Student: The target is a DUF2141 domain-containing protein, "DUF" marking a domain of unknown function, and the sequence shown may be only one domain of it. The binder is a 64-residue minibinder.
Target sequence: MGLGAGLALPARAASLQLNFPDLKPVGQIAWAIHSDAAAWARRGPPLRSGVARVGSPVVVDLPAGQYGVMAYHDRNSDLKLNTLPIGLPTEPYGFSNNSRGRFGPPSWEAARFTLPAEGLQQSIRLR
Starting binder sequence: QNRPPRTPGNEIRLLMRAMALLGAKRRTREIRRRAGGDSVVDRLADALIRRLDRMLAEVERENQ

This is the structural model for those sequences.
């Protein structure tokens, strides 16, 4: 009786939906999700990553918690960063909370959001 | 030579590194501009920009 019910079970996986509005319907969206401030700061491996069709949402089931997202519009579907390294490429990119850094990527504090147990939808503009 | 596999995660890591390096270059130029022609600041900024450019060339090589 008390064993299974005695431990507070973690919240069920919550649904995170990411939308990337106002893009030309070409190529794909490359996206990554971090849950770790240190990995965000050090450009470490993301918790999850993938691609999506332009115009389709990304839906990921994750435990309730804190996350940060980065994405870019890979306009020719080659997973390359066109026109690097001189000047950032014209391929649009963006971060959760529509945050941007003055001198580089935004901080974890600016980009992080809480995914509550009931789920969350966020629209991220890539520029 | 072995490159990391080209995956969405690895390309986003590369993008974030490029953004950080380009941001550091922009910050260095701003510091130089604010210093108004101070020769020590000019020399240090130029050296840092050259180092940042070498690091950006490494990013471009990985992007190939």
């Amino acid at each position: 009786m008390g064993l299974g019910a005695g431990l507070a079970l973690p919240a069920r996986a919550a649904s995170l939906q990411l939308n990337f509005p106002d893009l030309k319907p070409v190529g794909q969206i490359a996206w990554a999700i971090h849950s770790d401030a240190a990995a965000w700061a050090r450009r470490g491996p993301p918790l999850r990553s993938g691609v999506a069709r332009v115009g389709s949402p990304v839906v990921v089931d994750l435990p309730a918690g804190q996350y940060g997202v980065m994405a870019y519009h890979d306009r020719n579907s080659d997973l390359k960063l066109n026109t690097l390294p001189i000047g950032l490429p014209t391929e649009p990119y963006g971060f959760s909370n529509n945050s941007r850094g003055r001198f580089g990527p935004p901080s974890w504090e600016a980009a992080r959001f809480t995914l509550p147990a009931e789920g969350l939808q966020q629209s991220i503009r890539l520029r | 030579q072995n490159r990391p596999p080209r995956t969405p995660g690895n390309e986003i890591r590369l993008l974030m590194r490029a953004m950080a390096l380009l941001g550091a270059k922009r910050r260095t130029r701003e510091i130089r501009r604010r210093a108004g022609g101070d020769s020590v600041v000019d020399r240090l900024a130029d050296a840092l920009i050259r180092r940042l450019d070498r690091m950006l060339a490494e990013v471009e090589r990985e992007n190939q």
What does the site look like?

Tutor: It is mostly strand and loop. The target's A30, W31, A32, M70, Y72, Y93 and F95 give a largely nonpolar strand surface, with S49, G50 and V51 alongside. Around it run loops: R43 to P46, D78 to L81, and R102 to P105. The binder lays its helix 1 across this, with I12, L15, M16 and M19 on the nonpolar surface, while helix 2 adds contacts near L81. Every effect on binding here comes from a computed score of the interface, not from an experiment, and the structures are models too.

Student: Start with R34, on helix 1, which has no steady contact with the target. Is the R34A variant a stronger binder?

Tutor: No, it is predicted to bind about as well, so the baseline stays. A34 makes no steady contact either. The binder's E30 now also packs against the target's F103, but that brings no predicted gain. Losing a side chain that wasn't engaged plausibly costs little.

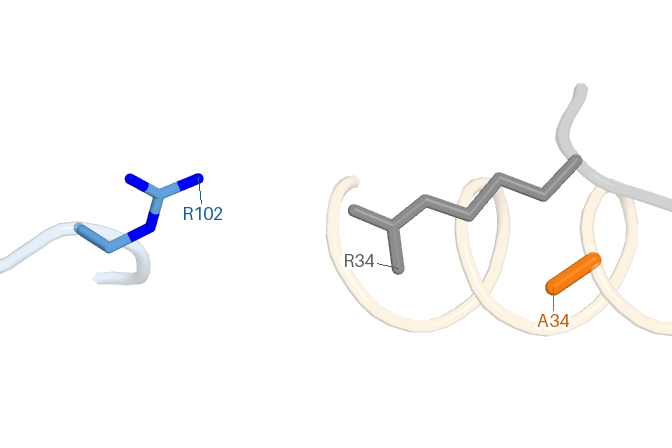
Close-up of R34A near target residue R102, with the old side chain in gray, the new one in orange and the target in blue. These views use one predicted model apiece and draw its polar contacts as dashes; the description keeps to bonds found in a majority of the models.

Student: Next is R13, on helix 1. It hydrogen-bonds to the backbone of the target's R43 and packs against G44 and P45. Does R13F reduce binding to the target?

Tutor: Yes, the predicted reduction is large, and R13 stays. F13 still packs on R43 and G44, but the hydrogen bond and the P45 contact are gone. The binder's R6 also ends up near the target's K80, a like charge. Phenylalanine can't replace arginine's polar side-chain bond, which may be part of the cause, though the contacts don't settle it.

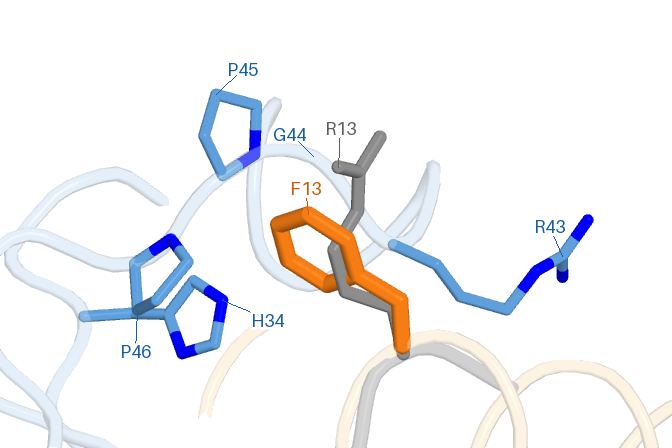
Close-up of R13F with target residues H34, R43, G44, P45 and P46.

Student: Further along helix 1, R27 lies against the target's F103. True or false: R27L would cost the binder some of its binding to the target.

Tutor: False; binding is predicted to be retained, with no gain, so R27 remains in the baseline. L27 packs on the same F103. A nonpolar side chain probably suits that aromatic ring about as well as arginine does.

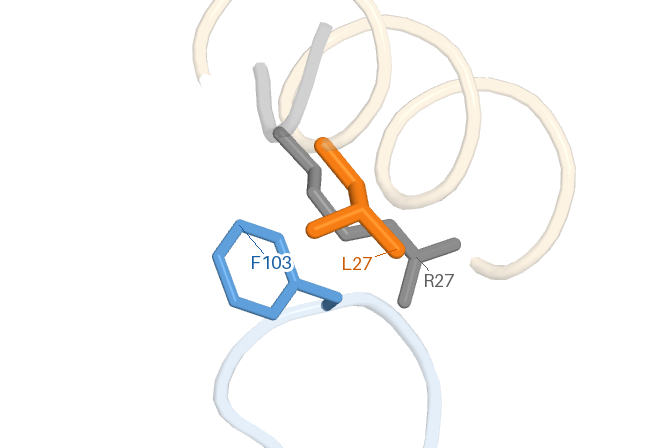
Close-up of R27L with target residue F103.

Student: Now a candidate with three helix 1 replacements: I12A, R17L and R27Y. I12 packs on A30, W31, A32, M70 and Y72, R17 only brushes R43, and R27 rests on F103. Is the combined variant a stronger binder?

Tutor: No, it is predicted to be a far weaker one, and none of the three is kept. The model gives no pose reliable enough to compare contacts. Shrinking I12 to alanine removes nonpolar surface from the middle of the site, a possible cause, but the replacements can't be separated.

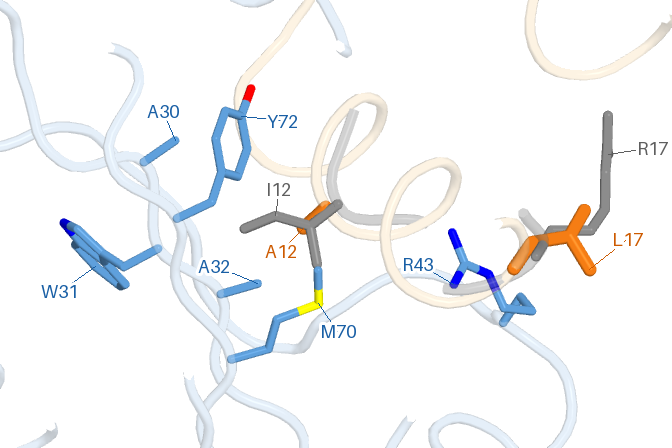
Close-up of I12A and R17L with target residues A30, W31, A32, R43, M70 and Y72.

Student: P8 sits at the start of helix 1, packed against the target's G50, V51 and L79. Does P8G reduce binding to the target?

Tutor: Yes, by a large predicted margin, so P8 stays. G8 makes only slight contact with A30 and L79. Elsewhere, R6 loses its hydrogen bond to the backbone of L79, and R13 loses both its bond to the backbone of R43 and its packing on P45. Glycine has no side chain to fill the space proline occupied, which likely contributes.

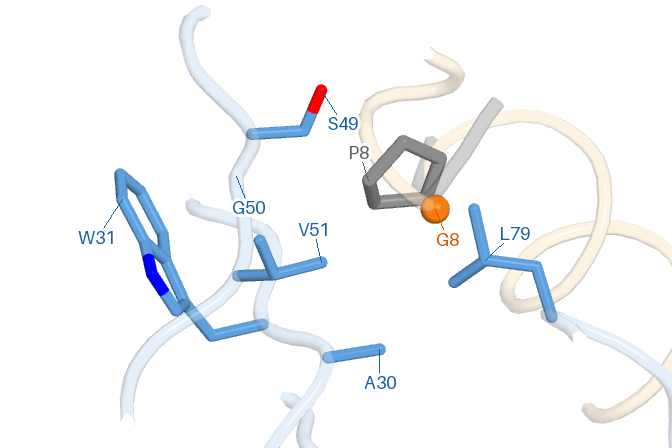
Close-up of P8G with target residues A30, W31, S49, G50, V51 and L79.

Student: What about a larger side chain there? This candidate joins P8F with L22R and R26K, all on helix 1. L22 packs on the target's G87, while R26 bonds to the backbone of R102 and packs on F103. True or false: the trio would cost the binder some of its binding to the target.

Tutor: True, much of the predicted binding is lost, and the baseline is unchanged. Again there is no dependable pose, so the contacts can't explain the drop or assign it to one replacement.

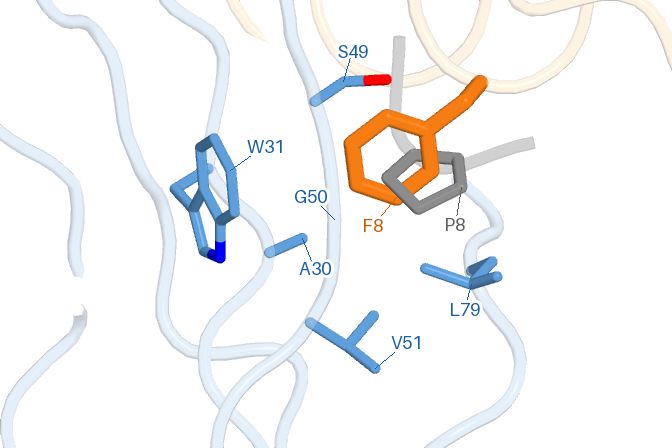
Close-up of P8F with target residues A30, W31, S49, G50, V51 and L79.

Student: On helix 2, N63 hydrogen-bonds to the backbone of the target's L81 and packs on it. Is the N63M variant a stronger binder?

Tutor: No, it is predicted to bind about as well, and N63 is kept. M63 only grazes L81 and the hydrogen bond goes. R6 also loses its bond to the backbone of L79, and L14 its packing on L81. The contacts alone would suggest a loss, so they don't explain why binding holds.

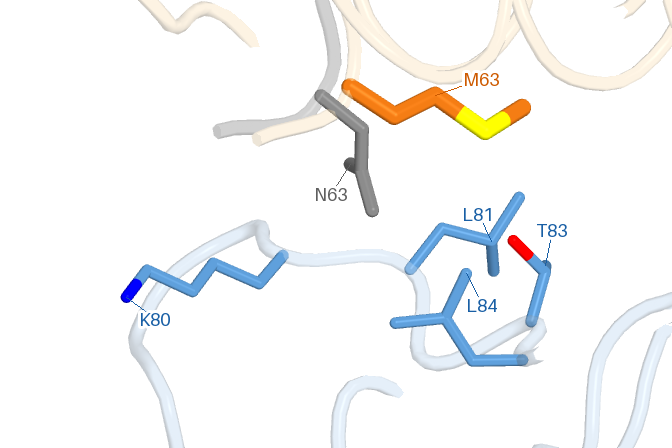
Close-up of N63M with target residues K80, L81, T83 and L84.

Student: The next candidate replaces three helix 1 residues: R13I, R26D and E30A. R13 and R26 have the contacts already described, and E30 forms a salt bridge with the target's R102. Does this set reduce binding?

Tutor: No, binding is predicted to hold, but without a gain nothing carries forward. I13 packs on R43, G44 and P46 without the hydrogen bond. D26 keeps F103 but not its bond to R102, and A30 has no steady contact. Since I13 also lacks arginine's bond, that loss alone probably doesn't account for the poor result with F13. The replacements may offset one another.

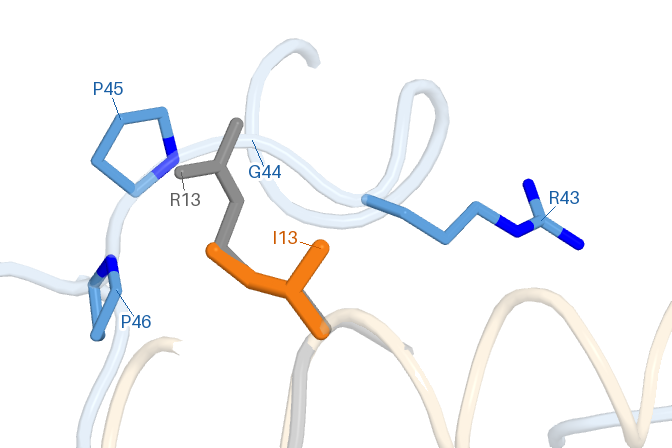
Close-up of R13I with target residues R43, G44, P45 and P46.

Student: Another helix 1 trio: E11W, R13N and L14Y. E11 packs on the target's Y72 and L79, and L14 on L81. True or false: this would cost the binder some of its binding to the target.

Tutor: True, with a large predicted loss, so all three are dropped. W11 spreads over A30, W31, A32, M70, A71 and Y72, N13 hydrogen-bonds to R43, and Y14 has no steady contact. The whole pose shifts: I12 gains P46 and L15 gains Y93, while R6 loses L79 and P8 loses G50. Tryptophan's bulk may force that shift, but the trio can't be untangled.

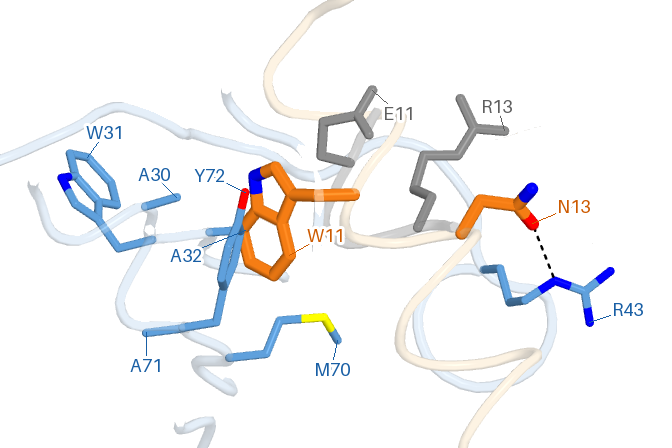
Close-up of E11W and R13N with target residues A30, W31, A32, R43, M70, A71 and Y72.

Student: This candidate combines R6V, in the loop before helix 1, with P8S and E11M. R6 bonds to the backbone of the target's L79 and packs on L79 and K80. Is it a stronger binder?

Tutor: No, it is predicted to be plainly weaker, and the baseline stands. V6 keeps only its packing on L79. S8 packs on A30 and G50 and bonds to the backbone of G50, but leaves V51 and L79. M11 reaches Y72, L79, K80 and L81, while I12 loses A30. Smaller, more polar serine gives up nonpolar contact, one possible reason among three replacements.

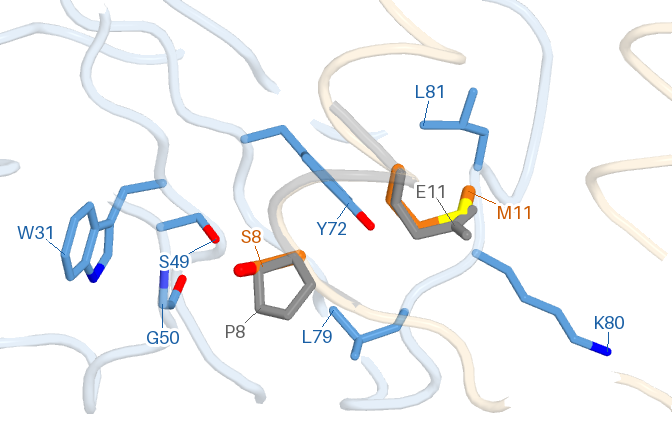
Close-up of P8S and E11M with target residues W31, S49, G50, Y72, L79, K80 and L81.

Student: Take position 11 alone, then, with a side chain close to glutamate in size but uncharged. Does E11Q reduce binding to the target?

Tutor: No, it is predicted to increase it, so E11Q joins the baseline. Q11 keeps its packing on Y72 and L79 and adds a hydrogen bond to the backbone of L79, while R6 gives up its own bond there. A neutral, polar side chain that bonds while packing may suit this spot better than a charged one.

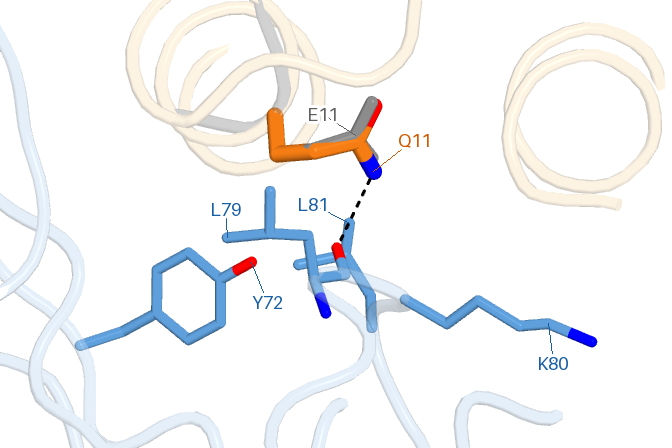
Close-up of E11Q with target residues Y72, L79, K80 and L81.

Student: On top of that come I12T, A20D and L22D, all on helix 1. A20 lies lightly near the target's R43, F103, G104 and P105. True or false: they would cost the binder some of its binding to the target.

Tutor: False; binding is predicted to improve, and all three join the baseline. T12 keeps A32, M70 and Y72 but leaves A30 and W31. D20 forms a salt bridge with R43, D22 packs on L88, and R13 gains a bond to the backbone of G44. Opposite charges at D20 and R43 offer a likely reason, though no replacement was tested alone.

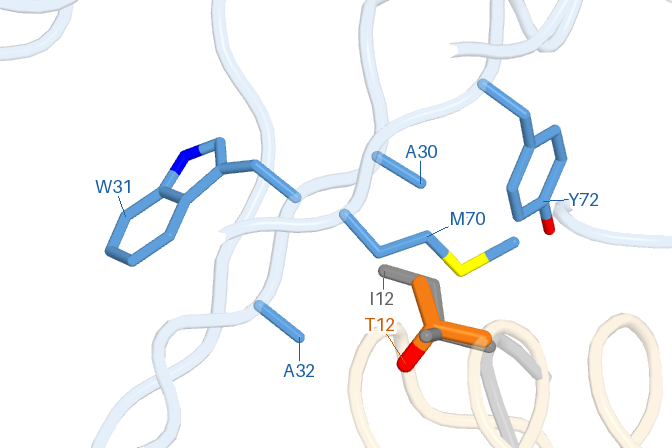
Close-up of I12T with target residues A30, W31, A32, M70 and Y72.

Student: Against this new baseline, consider P8K, R27Y and E30Q, again all on helix 1. Is that variant a stronger binder?

Tutor: No, it is predicted to be far weaker, and nothing is kept. K8 holds only L79, Y27 still packs on F103, and Q30 trades the salt bridge for slight contact with R102 and F103. R6 loses L79, G9 loses its backbone hydrogen bond to S49, and R13 its bond to G44; N63 gains K80. Charged lysine is a poor match for proline's nonpolar contacts, a plausible but unisolated cause.

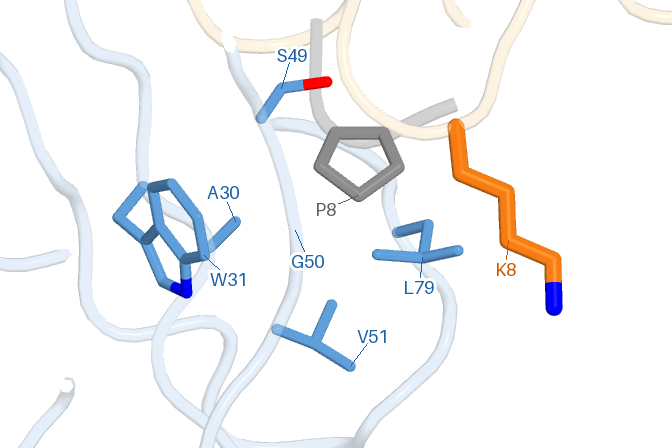
Close-up of P8K with target residues A30, W31, S49, G50, V51 and L79.

Student: R26K has only appeared in a group so far. Does R26K alone reduce binding to the target?

Tutor: No, binding is predicted to hold, and R26 stays. K26 keeps its packing on F103 but loses the hydrogen bond to the backbone of R102. Lysine retains the positive charge, and the lost bond seems to matter little.

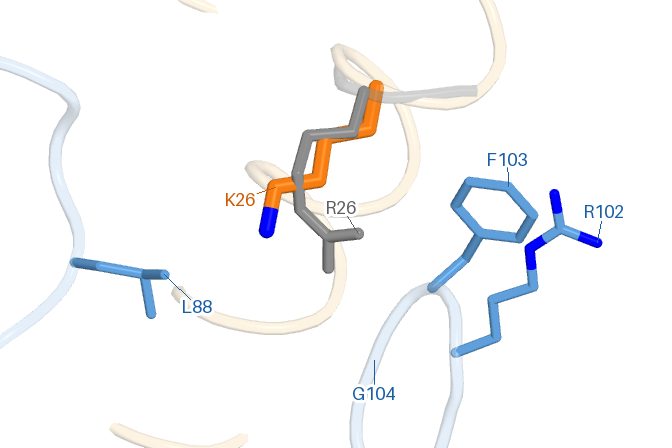
Close-up of R26K with target residues L88, R102, F103 and G104.

Student: The next candidate puts D22I on helix 1, D53G on helix 2 and Q64E at the tail end. D53 has no steady contact, and Q64 just grazes the target's K80. True or false: it would cost the binder some of its binding.

Tutor: False; binding is predicted to be retained, and the baseline keeps its own residues. I22 loses L88, G53 still has no steady contact, and E64 grazes K80 as before. These positions look lightly engaged, which may be why little changes.

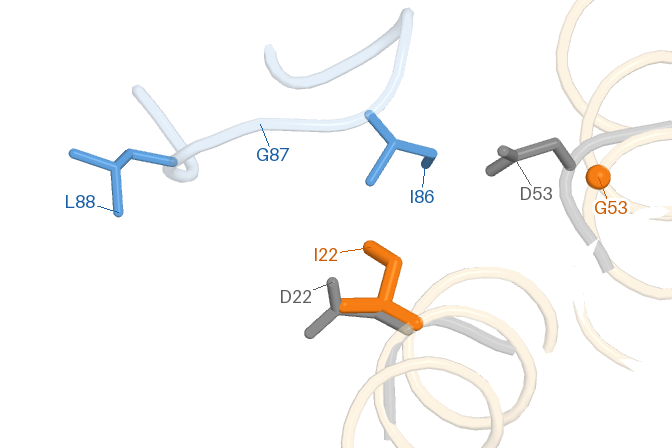
Close-up of D22I and D53G with target residues I86, G87 and L88.

Student: Back to position 8, with a flexible nonpolar side chain. Is the P8M variant a stronger binder?

Tutor: No, it is predicted to be plainly weaker, so P8 remains. M8 packs on A30, S49, G50 and L79 but leaves V51. R13 loses its bond to G44, L14 loses L81, and R6 sits near the like-charged K80. Methionine is nonpolar too, so polarity isn't the issue; its different shape may disturb the neighbors.

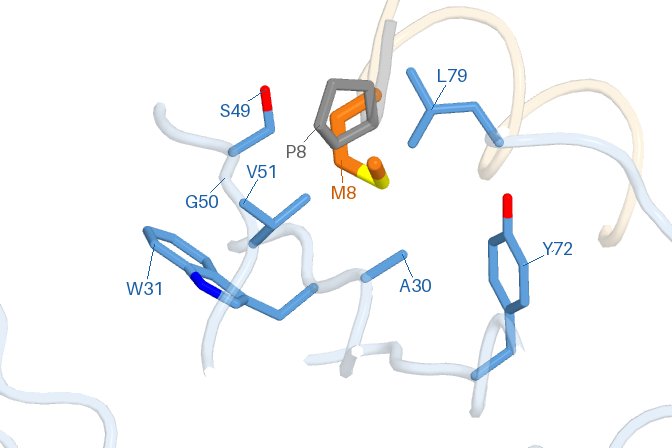
Close-up of P8M with target residues A30, W31, S49, G50, V51, Y72 and L79.

Student: Which design is best overall, then?

Tutor: The one carrying E11Q, I12T, A20D and L22D, with a large predicted improvement over the start.
Final binder sequence: QNRPPRTPGNQTRLLMRAMDLDGAKRRTREIRRRAGGDSVVDRLADALIRRLDRMLAEVERENQ

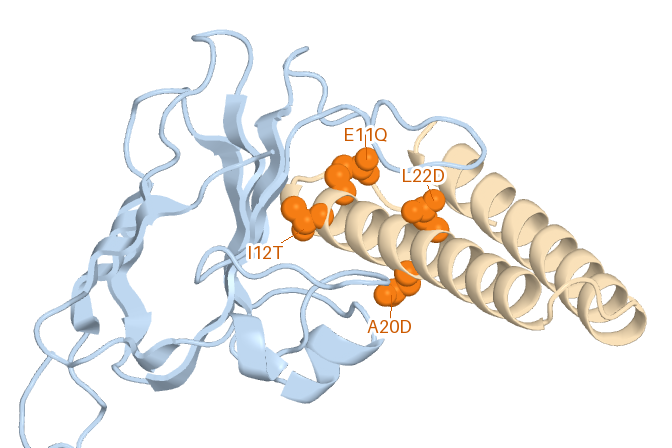
The whole final complex, with the target in pale blue, the binder in pale orange and the side chains that differ from the start as orange spheres.

Student: So what does this target want from a binder?

Tutor: The predictions favor a helix with a nonpolar face against the strands. L15, M16 and M19 supply much of it and were never varied, so their importance is inferred from contacts. At position 8 they favor proline: glycine and methionine each weaken binding alone, and phenylalanine, serine and lysine appear only in weaker groups.

Student: And the polar positions?

Tutor: At 11, neutral glutamine is favored, packing on Y72 and bonding to L79; tryptophan and methionine occur only in weaker groups. Threonine at 12 and aspartate at 20, facing R43, belong to a group that gains, so their separate shares are unknown. Aspartate at 22 came with them, yet isoleucine there holds binding within another group. At 13, arginine is the safe choice and phenylalanine the one to avoid, while isoleucine is tolerated in one group.

Student: Where is there freedom?

Tutor: At 26, 27, 34 and 63, where R26K, R27L, R34A and N63M each leave predicted binding about level. Avoid judging a replacement by its contacts alone: some lost hydrogen bonds cost nothing here, and some added packing comes with weaker predicted binding.